Side-chain replacements in a minibinder against ribosomal protein bS20

The target was the bacterial small ribosomal subunit protein bS20.

Target sequence: MPNHKSCEKRLRQEKKRSARNNYVKSTINTLSKKIRSGISLEEKQQLLNKIYSDLDKAAKRNIIHKRTASRRKARIANYVNNLSKEDQS

Starting binder: PEEPAPGESPGEKKRRLSRMLDDALGIVEFVLENAEKLSPEAMAFNLEEAAEIIRIVVEAANQ

Backbone model:
Amino acid sequence: MPNHKSCEKRLRQEKKRSARNNYVKSTINTLSKKIRSGISLEEKQQLLNKIYSDLDKAAKRNIIHKRTASRRKARIANYVNNLSKEDQS
Amino acid sequence: PEEPAPGESPGEKKRRLSRMLDDALGIVEFVLENAEKLSPEAMAFNLEEAAEIIRIVVEAANQ
Repeated sequence: MPNHKSCEKRLRQEKKRSARNNYVKSTINTLSKKIRSGISLEEKQQLLNKIYSDLDKAAKRNIIHKRTASRRKARIANYVNNLSKEDQS
Repeated sequence: PEEPAPGESPGEKKRRLSRMLDDALGIVEFVLENAEKLSPEAMAFNLEEAAEIIRIVVEAANQ
């Protein structure tokens, strides 16, 4: 039974597609970590816009659900807004 | 997730939890509908949000 070779070919194709989809997830996760670091408020606001764009792009490409994108956007925006109030003072 | 208003009735709580469950269901259905093209990492990205919603509903139901 040559099941092993068929599984191996399918696994290679899955890895290639996973790398492309993982790029979108990996980029959003990387930016989300960076926005929480010790960078300036101006840089955080620029990253917020970038993360919003990436989340909307992923939703348009059917990689993430609209509600998934909305929830992630809401959490990141709330974080930055709370910091903006404190830093501006 | 939605926070309860002070003095929320049992009916209002049930309706709020039902809306939250509907959101989680929509995410899971999306993952199933797109399962052939989604990587495991993309599935996890979506399902983490659905799981968080369900966890919050369970916690609220135990209160």

None of these binders was made or assayed, and all structures and binding effects are computed predictions.

The first design changed binder Asn46, in the second helix, to Gln. The asparagine had hydrogen-bonded to target Thr68 and the backbone of Ile63 and His65, while resting against Ile64. Compared with the starting binder, which served as the reference, the predicted effect was strongly negative. No reliable binding pose emerged. One extra methylene probably pushed the amide out of register with its partners.

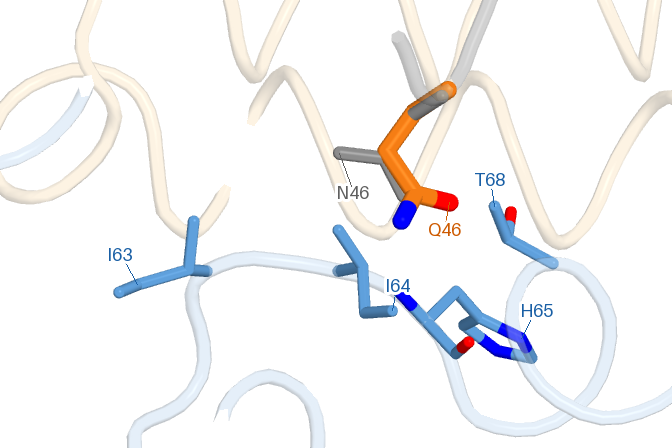
Binder Asn46 to Gln, overlaid on the reference pose, with the old side chain gray, the new one orange and target Ile63, Ile64, His65 and Thr68 blue. Only one of the repeated predictions is pictured each time, with dashes for its possible hydrogen bonds; the description keeps to bonds found in a majority of the models.

The next design changed the same hydrogen-bonding binder residue, Asn46, to His. This was predicted to diminish binding greatly, and the binder's placement became uncertain. Histidine can donate and accept hydrogen bonds, but its larger ring presumably could not reproduce the amide's geometry.

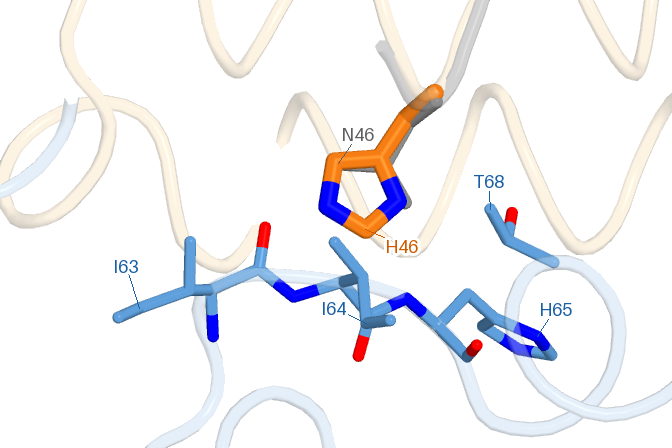
Binder Asn46 to His, overlaid on the reference pose, with target Ile63, Ile64, His65 and Thr68.

Two binder replacements came together, Phe30 to Thr and Lys37 to Asn. Phe30, in the first helix, had covered the target loop from Asn62 to His65, while Lys37, in a binder loop, only grazed target Asn21 and Asn62. The modelled interface deteriorated severely, leaving no dependable pose. Loss of the aromatic ring seemed the likelier cause, although the replacements were not separated.

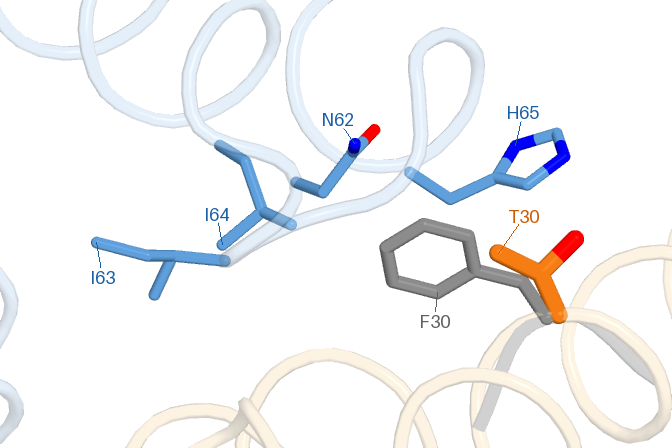
Binder Phe30 to Thr, overlaid on the reference pose, with target Asn62 through His65.

In the binder's second helix, Phe45 to Ala was paired with Glu48 to Lys. The phenylalanine had nestled among target Ile28, Asn29, Leu55, Ile64, Thr68 and Arg72, and the glutamate had formed a salt bridge with Arg72. The pair was predicted to be highly deleterious, and no convincing complex formed. Alanine would leave a largely hydrophobic pocket empty, and lysine would face a like charge, so either could have been responsible.

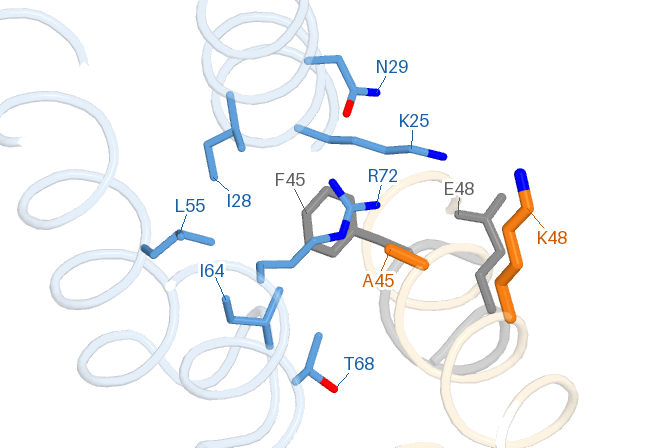
Binder Phe45 to Ala and Glu48 to Lys, overlaid on the reference pose, with target residues including Ile28, Leu55, Ile64 and Arg72.

Another design changed binder Phe30 to Asn and Phe45 to Asp, replacing the rings that lay on the target's loop and in its pocket. The predicted effect was again heavily negative, with no trustworthy pose. Small polar groups offer less packing surface, and burying a carboxylate is costly, which may explain the result.

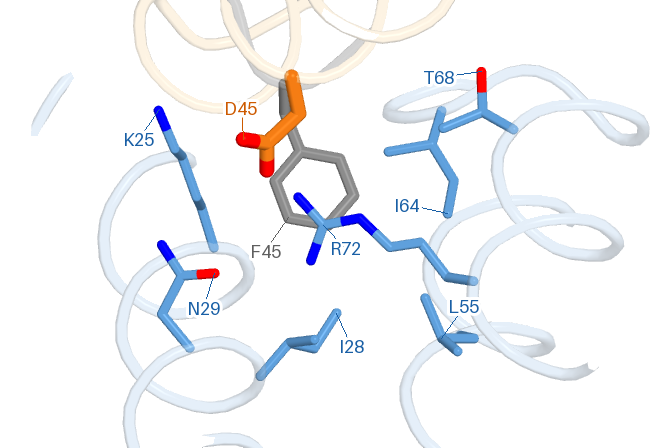
Binder Phe45 to Asp, overlaid on the reference pose, with target residues including Ile28, Leu55 and Ile64.

Binder Glu41 to Asp shortened a second-helix side chain that leaned on target Lys25. The modelled interface improved, and this design became the reference. Asp41 kept that contact, while binder Glu48 gained a salt bridge to the same lysine. Binder Lys37 also settled against target Asn62 and hydrogen-bonded to the backbone of target Arg61. The shorter acid may have let the binder seat more closely while preserving its charge.

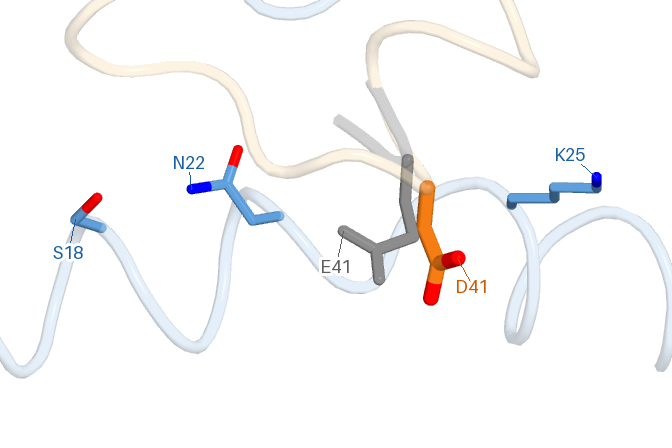
Binder Glu41 to Asp, with target Ser18, Asn22 and Lys25.

With Asp41 carried forward, binder Phe30 to Tyr was combined with Leu38 to Gly. Phe30 had lain along target Asn62 through His65, and the loop residue Leu38 against target Ile63. The combination was predicted to diminish binding sharply, and the binder could not be placed with confidence. The added hydroxyl might have crowded the target, or glycine might have cost packing and loosened the binder's loop.

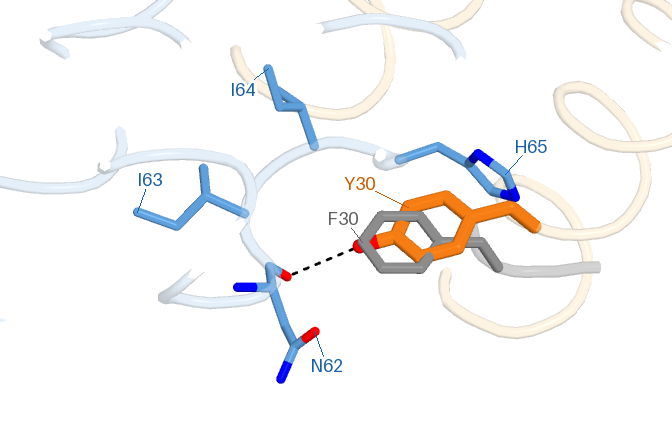
Binder Phe30 to Tyr, with target Asn62 through His65.

Binder Phe30 to Arg, on its own, replaced the ring covering that same target loop. The predicted effect was strongly negative, and no settled pose was found. A long, flexible cation was probably a poor substitute for a compact ring, particularly against a target already rich in positive charge.

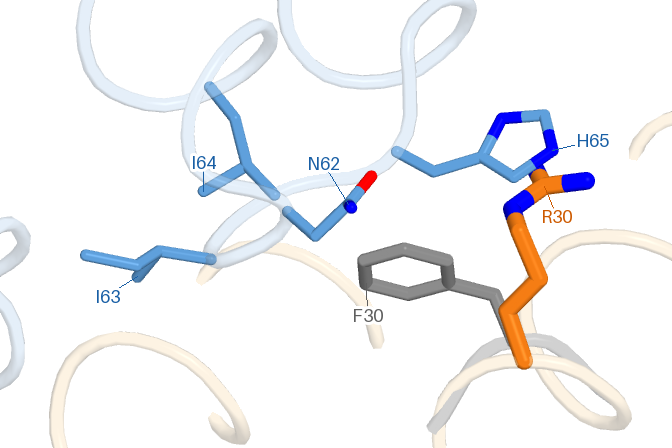
Binder Phe30 to Arg, overlaid on the reference pose, with target Asn62 through His65.

The following design changed binder Asp41, which rested against target Lys25, to Ile. The modelled interface deteriorated greatly and lost its well-defined pose. Since both glutamate and aspartate had been accommodated here, the site appeared to prefer an acid near the lysine to a branched hydrocarbon.

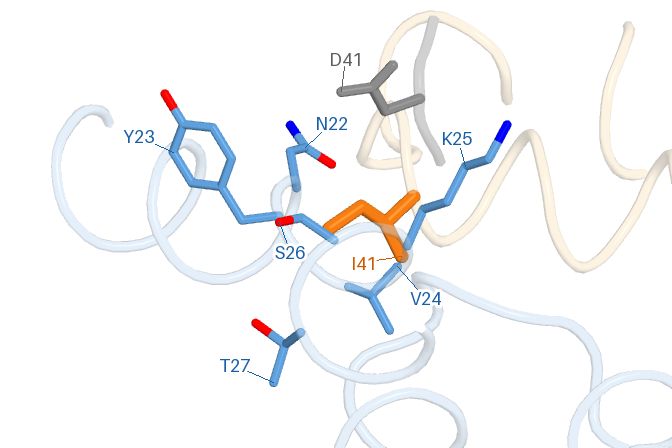
Binder Asp41 to Ile, overlaid on the reference pose, with target Asn22 through Thr27.

Next came binder Glu33 to Lys in the first helix and Ile56 to Thr in the second. Glu33 had made no lasting contact with the target, and Ile56 only brushed target Arg71. The pair was predicted to be beneficial, and both replacements entered the reference. Neither new residue touched the target consistently, so the contacts did not explain the gain.

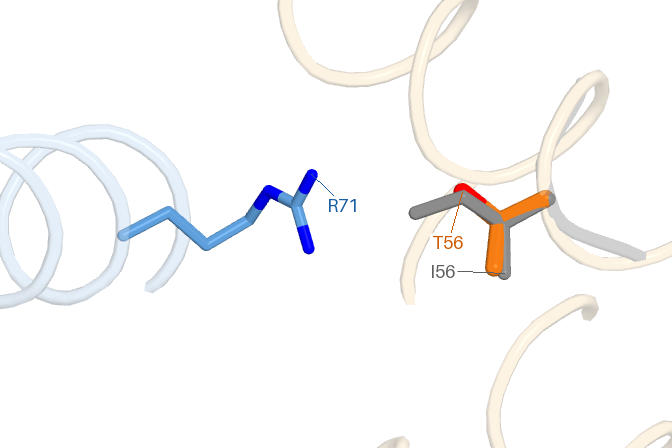
Binder Ile56 to Thr, with target Arg71.

Binder Leu38 to Phe was then tried with Glu52 to Asp. The leucine had sat against target Ile63, and the glutamate, in the second helix, had scarcely reached target Arg71. The predicted effect was large and negative. Yet Phe38 still met Ile63, and Asp52 formed salt bridges with target Arg71 and Arg75, so the contacts offered no clear explanation. The ring's bulk or aspartate's lower helix propensity might have outweighed the new ion pairs.

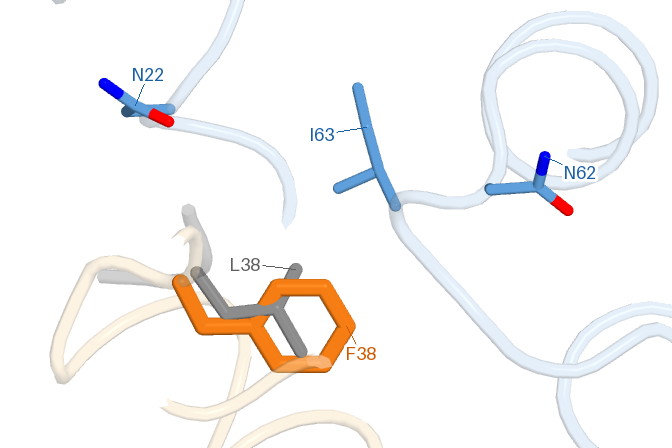
Binder Leu38 to Phe, with target Asn22, Asn62 and Ile63.

A further design joined binder Ile27 to Phe with Glu49 to Val. From the first helix, Ile27 had touched target His65 and Arg67. From the second, Glu49 had contacted target Thr68 and formed salt bridges with Arg71, Arg72 and Arg75. These replacements were predicted to be severely deleterious, and the pose became unreliable. Valine could not pair with the arginine cluster, and phenylalanine may have been too large, but their shares of the loss were unknown.

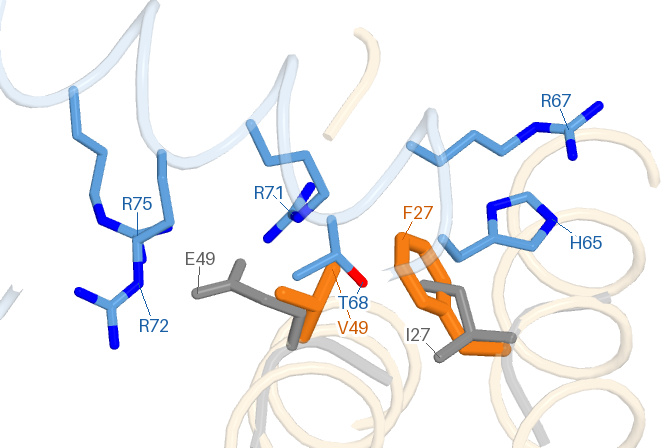
Binder Glu49 to Val and Ile27 to Phe, overlaid on the reference pose, with target His65, Arg67, Thr68, Arg71, Arg72 and Arg75.

Binder Asn46 to Glu and Glu48 to Asn altered, respectively, the residue hydrogen-bonded to the target loop and the one salt-bridged to target Lys25. The modelled interface deteriorated drastically, with no credible bound arrangement. A charged glutamate cannot donate hydrogen bonds as an amide does, and Asn48 carries no charge, so both interactions plausibly suffered.

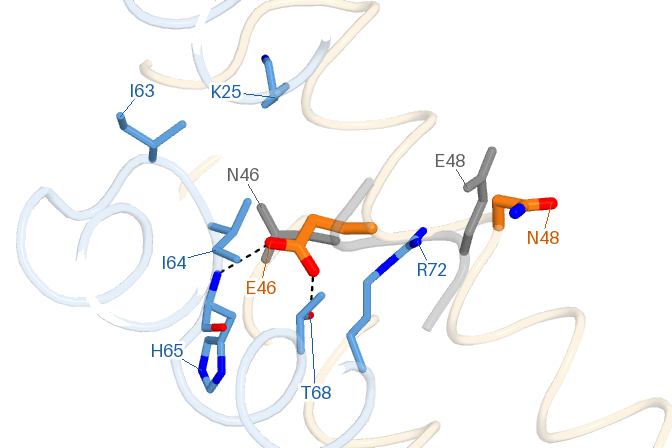
Binder Asn46 to Glu and Glu48 to Asn, with target Lys25, Ile63, Ile64, His65, Thr68 and Arg72.

Binder Gly26 to Asp accompanied Phe45 to Glu. The glycine, in the first helix, had just skimmed target His65, while Phe45 sat among target Lys25, Ile28, Leu55, Ile64, Thr68 and Arg72. Together they were predicted to diminish binding greatly, and the binder's position was unresolved. As in the earlier designs lacking Phe45, lost hydrophobic packing was a likely cause, though each had carried a second replacement.

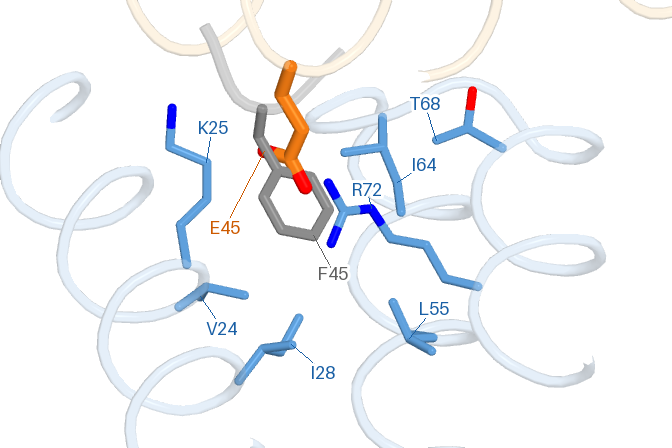
Binder Phe45 to Glu, with target residues including Val24, Ile28, Leu55 and Ile64.

The next design changed binder Phe30 to His and Lys37 to Trp. Phe30 had spanned target Asn62 through His65, and Lys37 had touched target Asn62 and hydrogen-bonded to the Arg61 backbone. The pair was predicted to boost binding and was kept in the new reference. His30 lay against target Asn62, Ile64 and His65 and added a hydrogen bond to the Asn62 backbone. Trp37 gave up the Arg61 bond but covered Asn62 and Ile63. Elsewhere, binder Asp41 gained a hydrogen bond to the backbone of target Ser26, and binder Glu48 drew against target Lys25. Histidine may have supplied a compact ring with polar character while tryptophan took over its packing on Ile63, but neither could be credited alone.

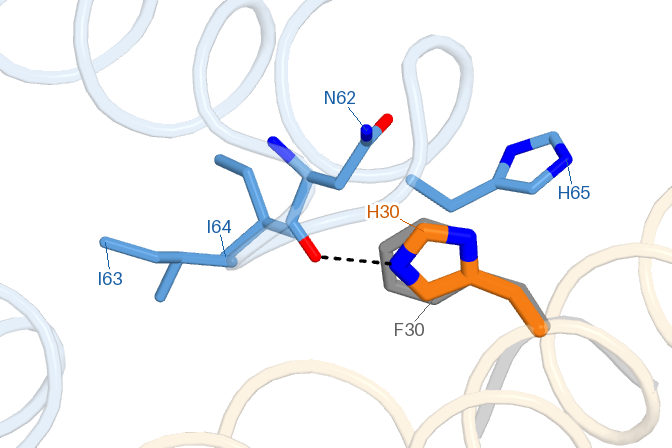
Binder Phe30 to His, with target Asn62 through His65.

On that background, binder Asp23 to Tyr was combined with Leu38 to Gln. Asp23, in the first helix, had formed a salt bridge with target Arg67, and Leu38 had rested on target Ile63. The predicted effect was strongly negative. Tyr23 lay against target Arg67 and Arg71, the backbones of binder Asp22 and Tyr23 hydrogen-bonded to Arg67, and Gln38 bonded to the Ile63 backbone. These additions apparently did not repay the loss of an ion pair and a hydrophobic contact.

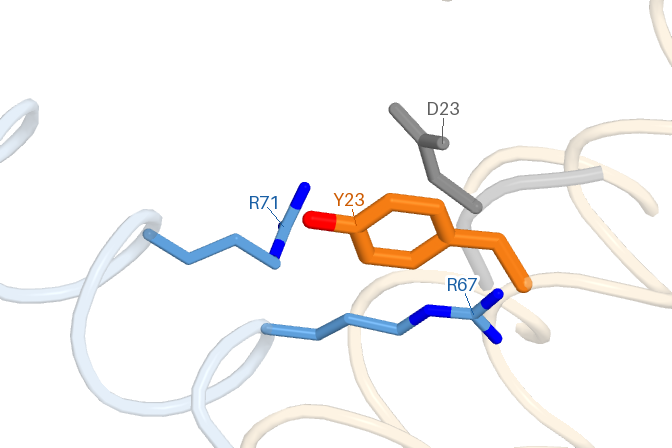
Binder Asp23 to Tyr, with target Arg67 and Arg71.

Binder Asn46 to Ser shortened the side chain that hydrogen-bonded to target Ile63, His65 and Thr68. The modelled interface deteriorated sharply. Ser46 made only glancing contact with target Ile63, Ile64 and Thr68. Binder His30 and Asn34 gained hydrogen bonds to target Asn62, but binder Asp41 lost its bond to target Ser26, and binder Ile27 and Glu48 lost their packing against target His65 and Lys25, respectively. Serine was probably too short to hold the network, letting the binder shift.

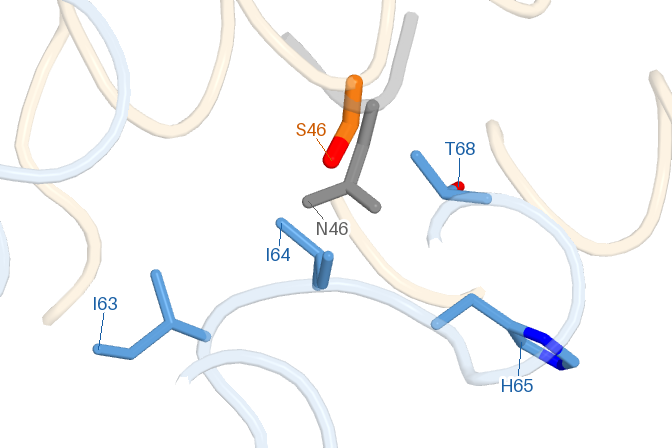
Binder Asn46 to Ser, with target Ile63, Ile64, His65 and Thr68.

Binder Ala42 to Leu and Asn46 to Thr lay one turn apart in the second helix. The alanine had lightly touched target Val24 and Ile63, beside the asparagine's hydrogen bonds to the target loop. The design was predicted to be highly deleterious and yielded no reliable pose. Threonine likely shared serine's limited reach, and leucine may have overfilled a narrow gap.

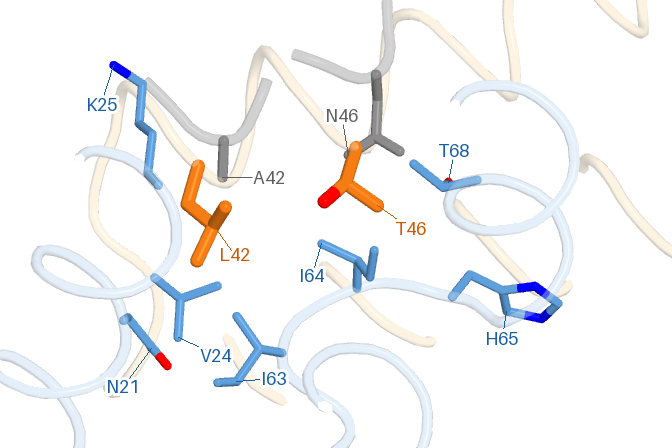
Binder Asn46 to Thr and Ala42 to Leu, overlaid on the reference pose, with target residues including Val24, Ile63, His65 and Thr68.

The best design overall carried Phe30 to His, Glu33 to Lys, Lys37 to Trp, Glu41 to Asp and Ile56 to Thr. Its interface was modelled with confidence and was greatly improved over the start.

Final binder: PEEPAPGESPGEKKRRLSRMLDDALGIVEHVLKNAEWLSPDAMAFNLEEAAEIIRTVVEAANQ

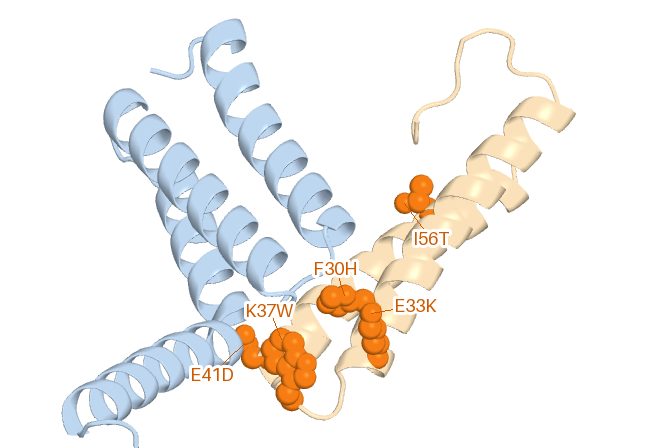
The whole final complex, with the target pale blue, the binder pale orange and side chains that differ from the start as orange spheres.

The predictions favored a binder anchored by Asn46, whose amide bonded to target Thr68 and the backbone of Ile63 and His65. Gln, His and Ser each fared far worse there as single replacements. Beside it, they favored a large hydrophobic residue, Phe45, against target Val24, Ile28, Leu55 and Ile64. The target loop was best covered by a compact ring at binder position 30, with His30 and Trp37 preferred as a pair and Ile27 and Leu38 adding nonpolar contact.

Around this core, the favored design matched the target's positive charge with acids: binder Asp23 with target Arg67, Glu48 with Lys25, Glu2 with Arg71, and Glu49 with Arg71 and Arg75. At binder position 41 the predictions preferred the shorter acid, Asp, which in the final model hydrogen-bonded to the backbone of target Val24, Lys25 and Ser26. They argued against Ile at 41 and Arg at 30 and, from paired replacements only, against small or charged residues at 45, changing Leu38, or removing the salt-bridging acids. New contacts alone were no guarantee of better predicted binding.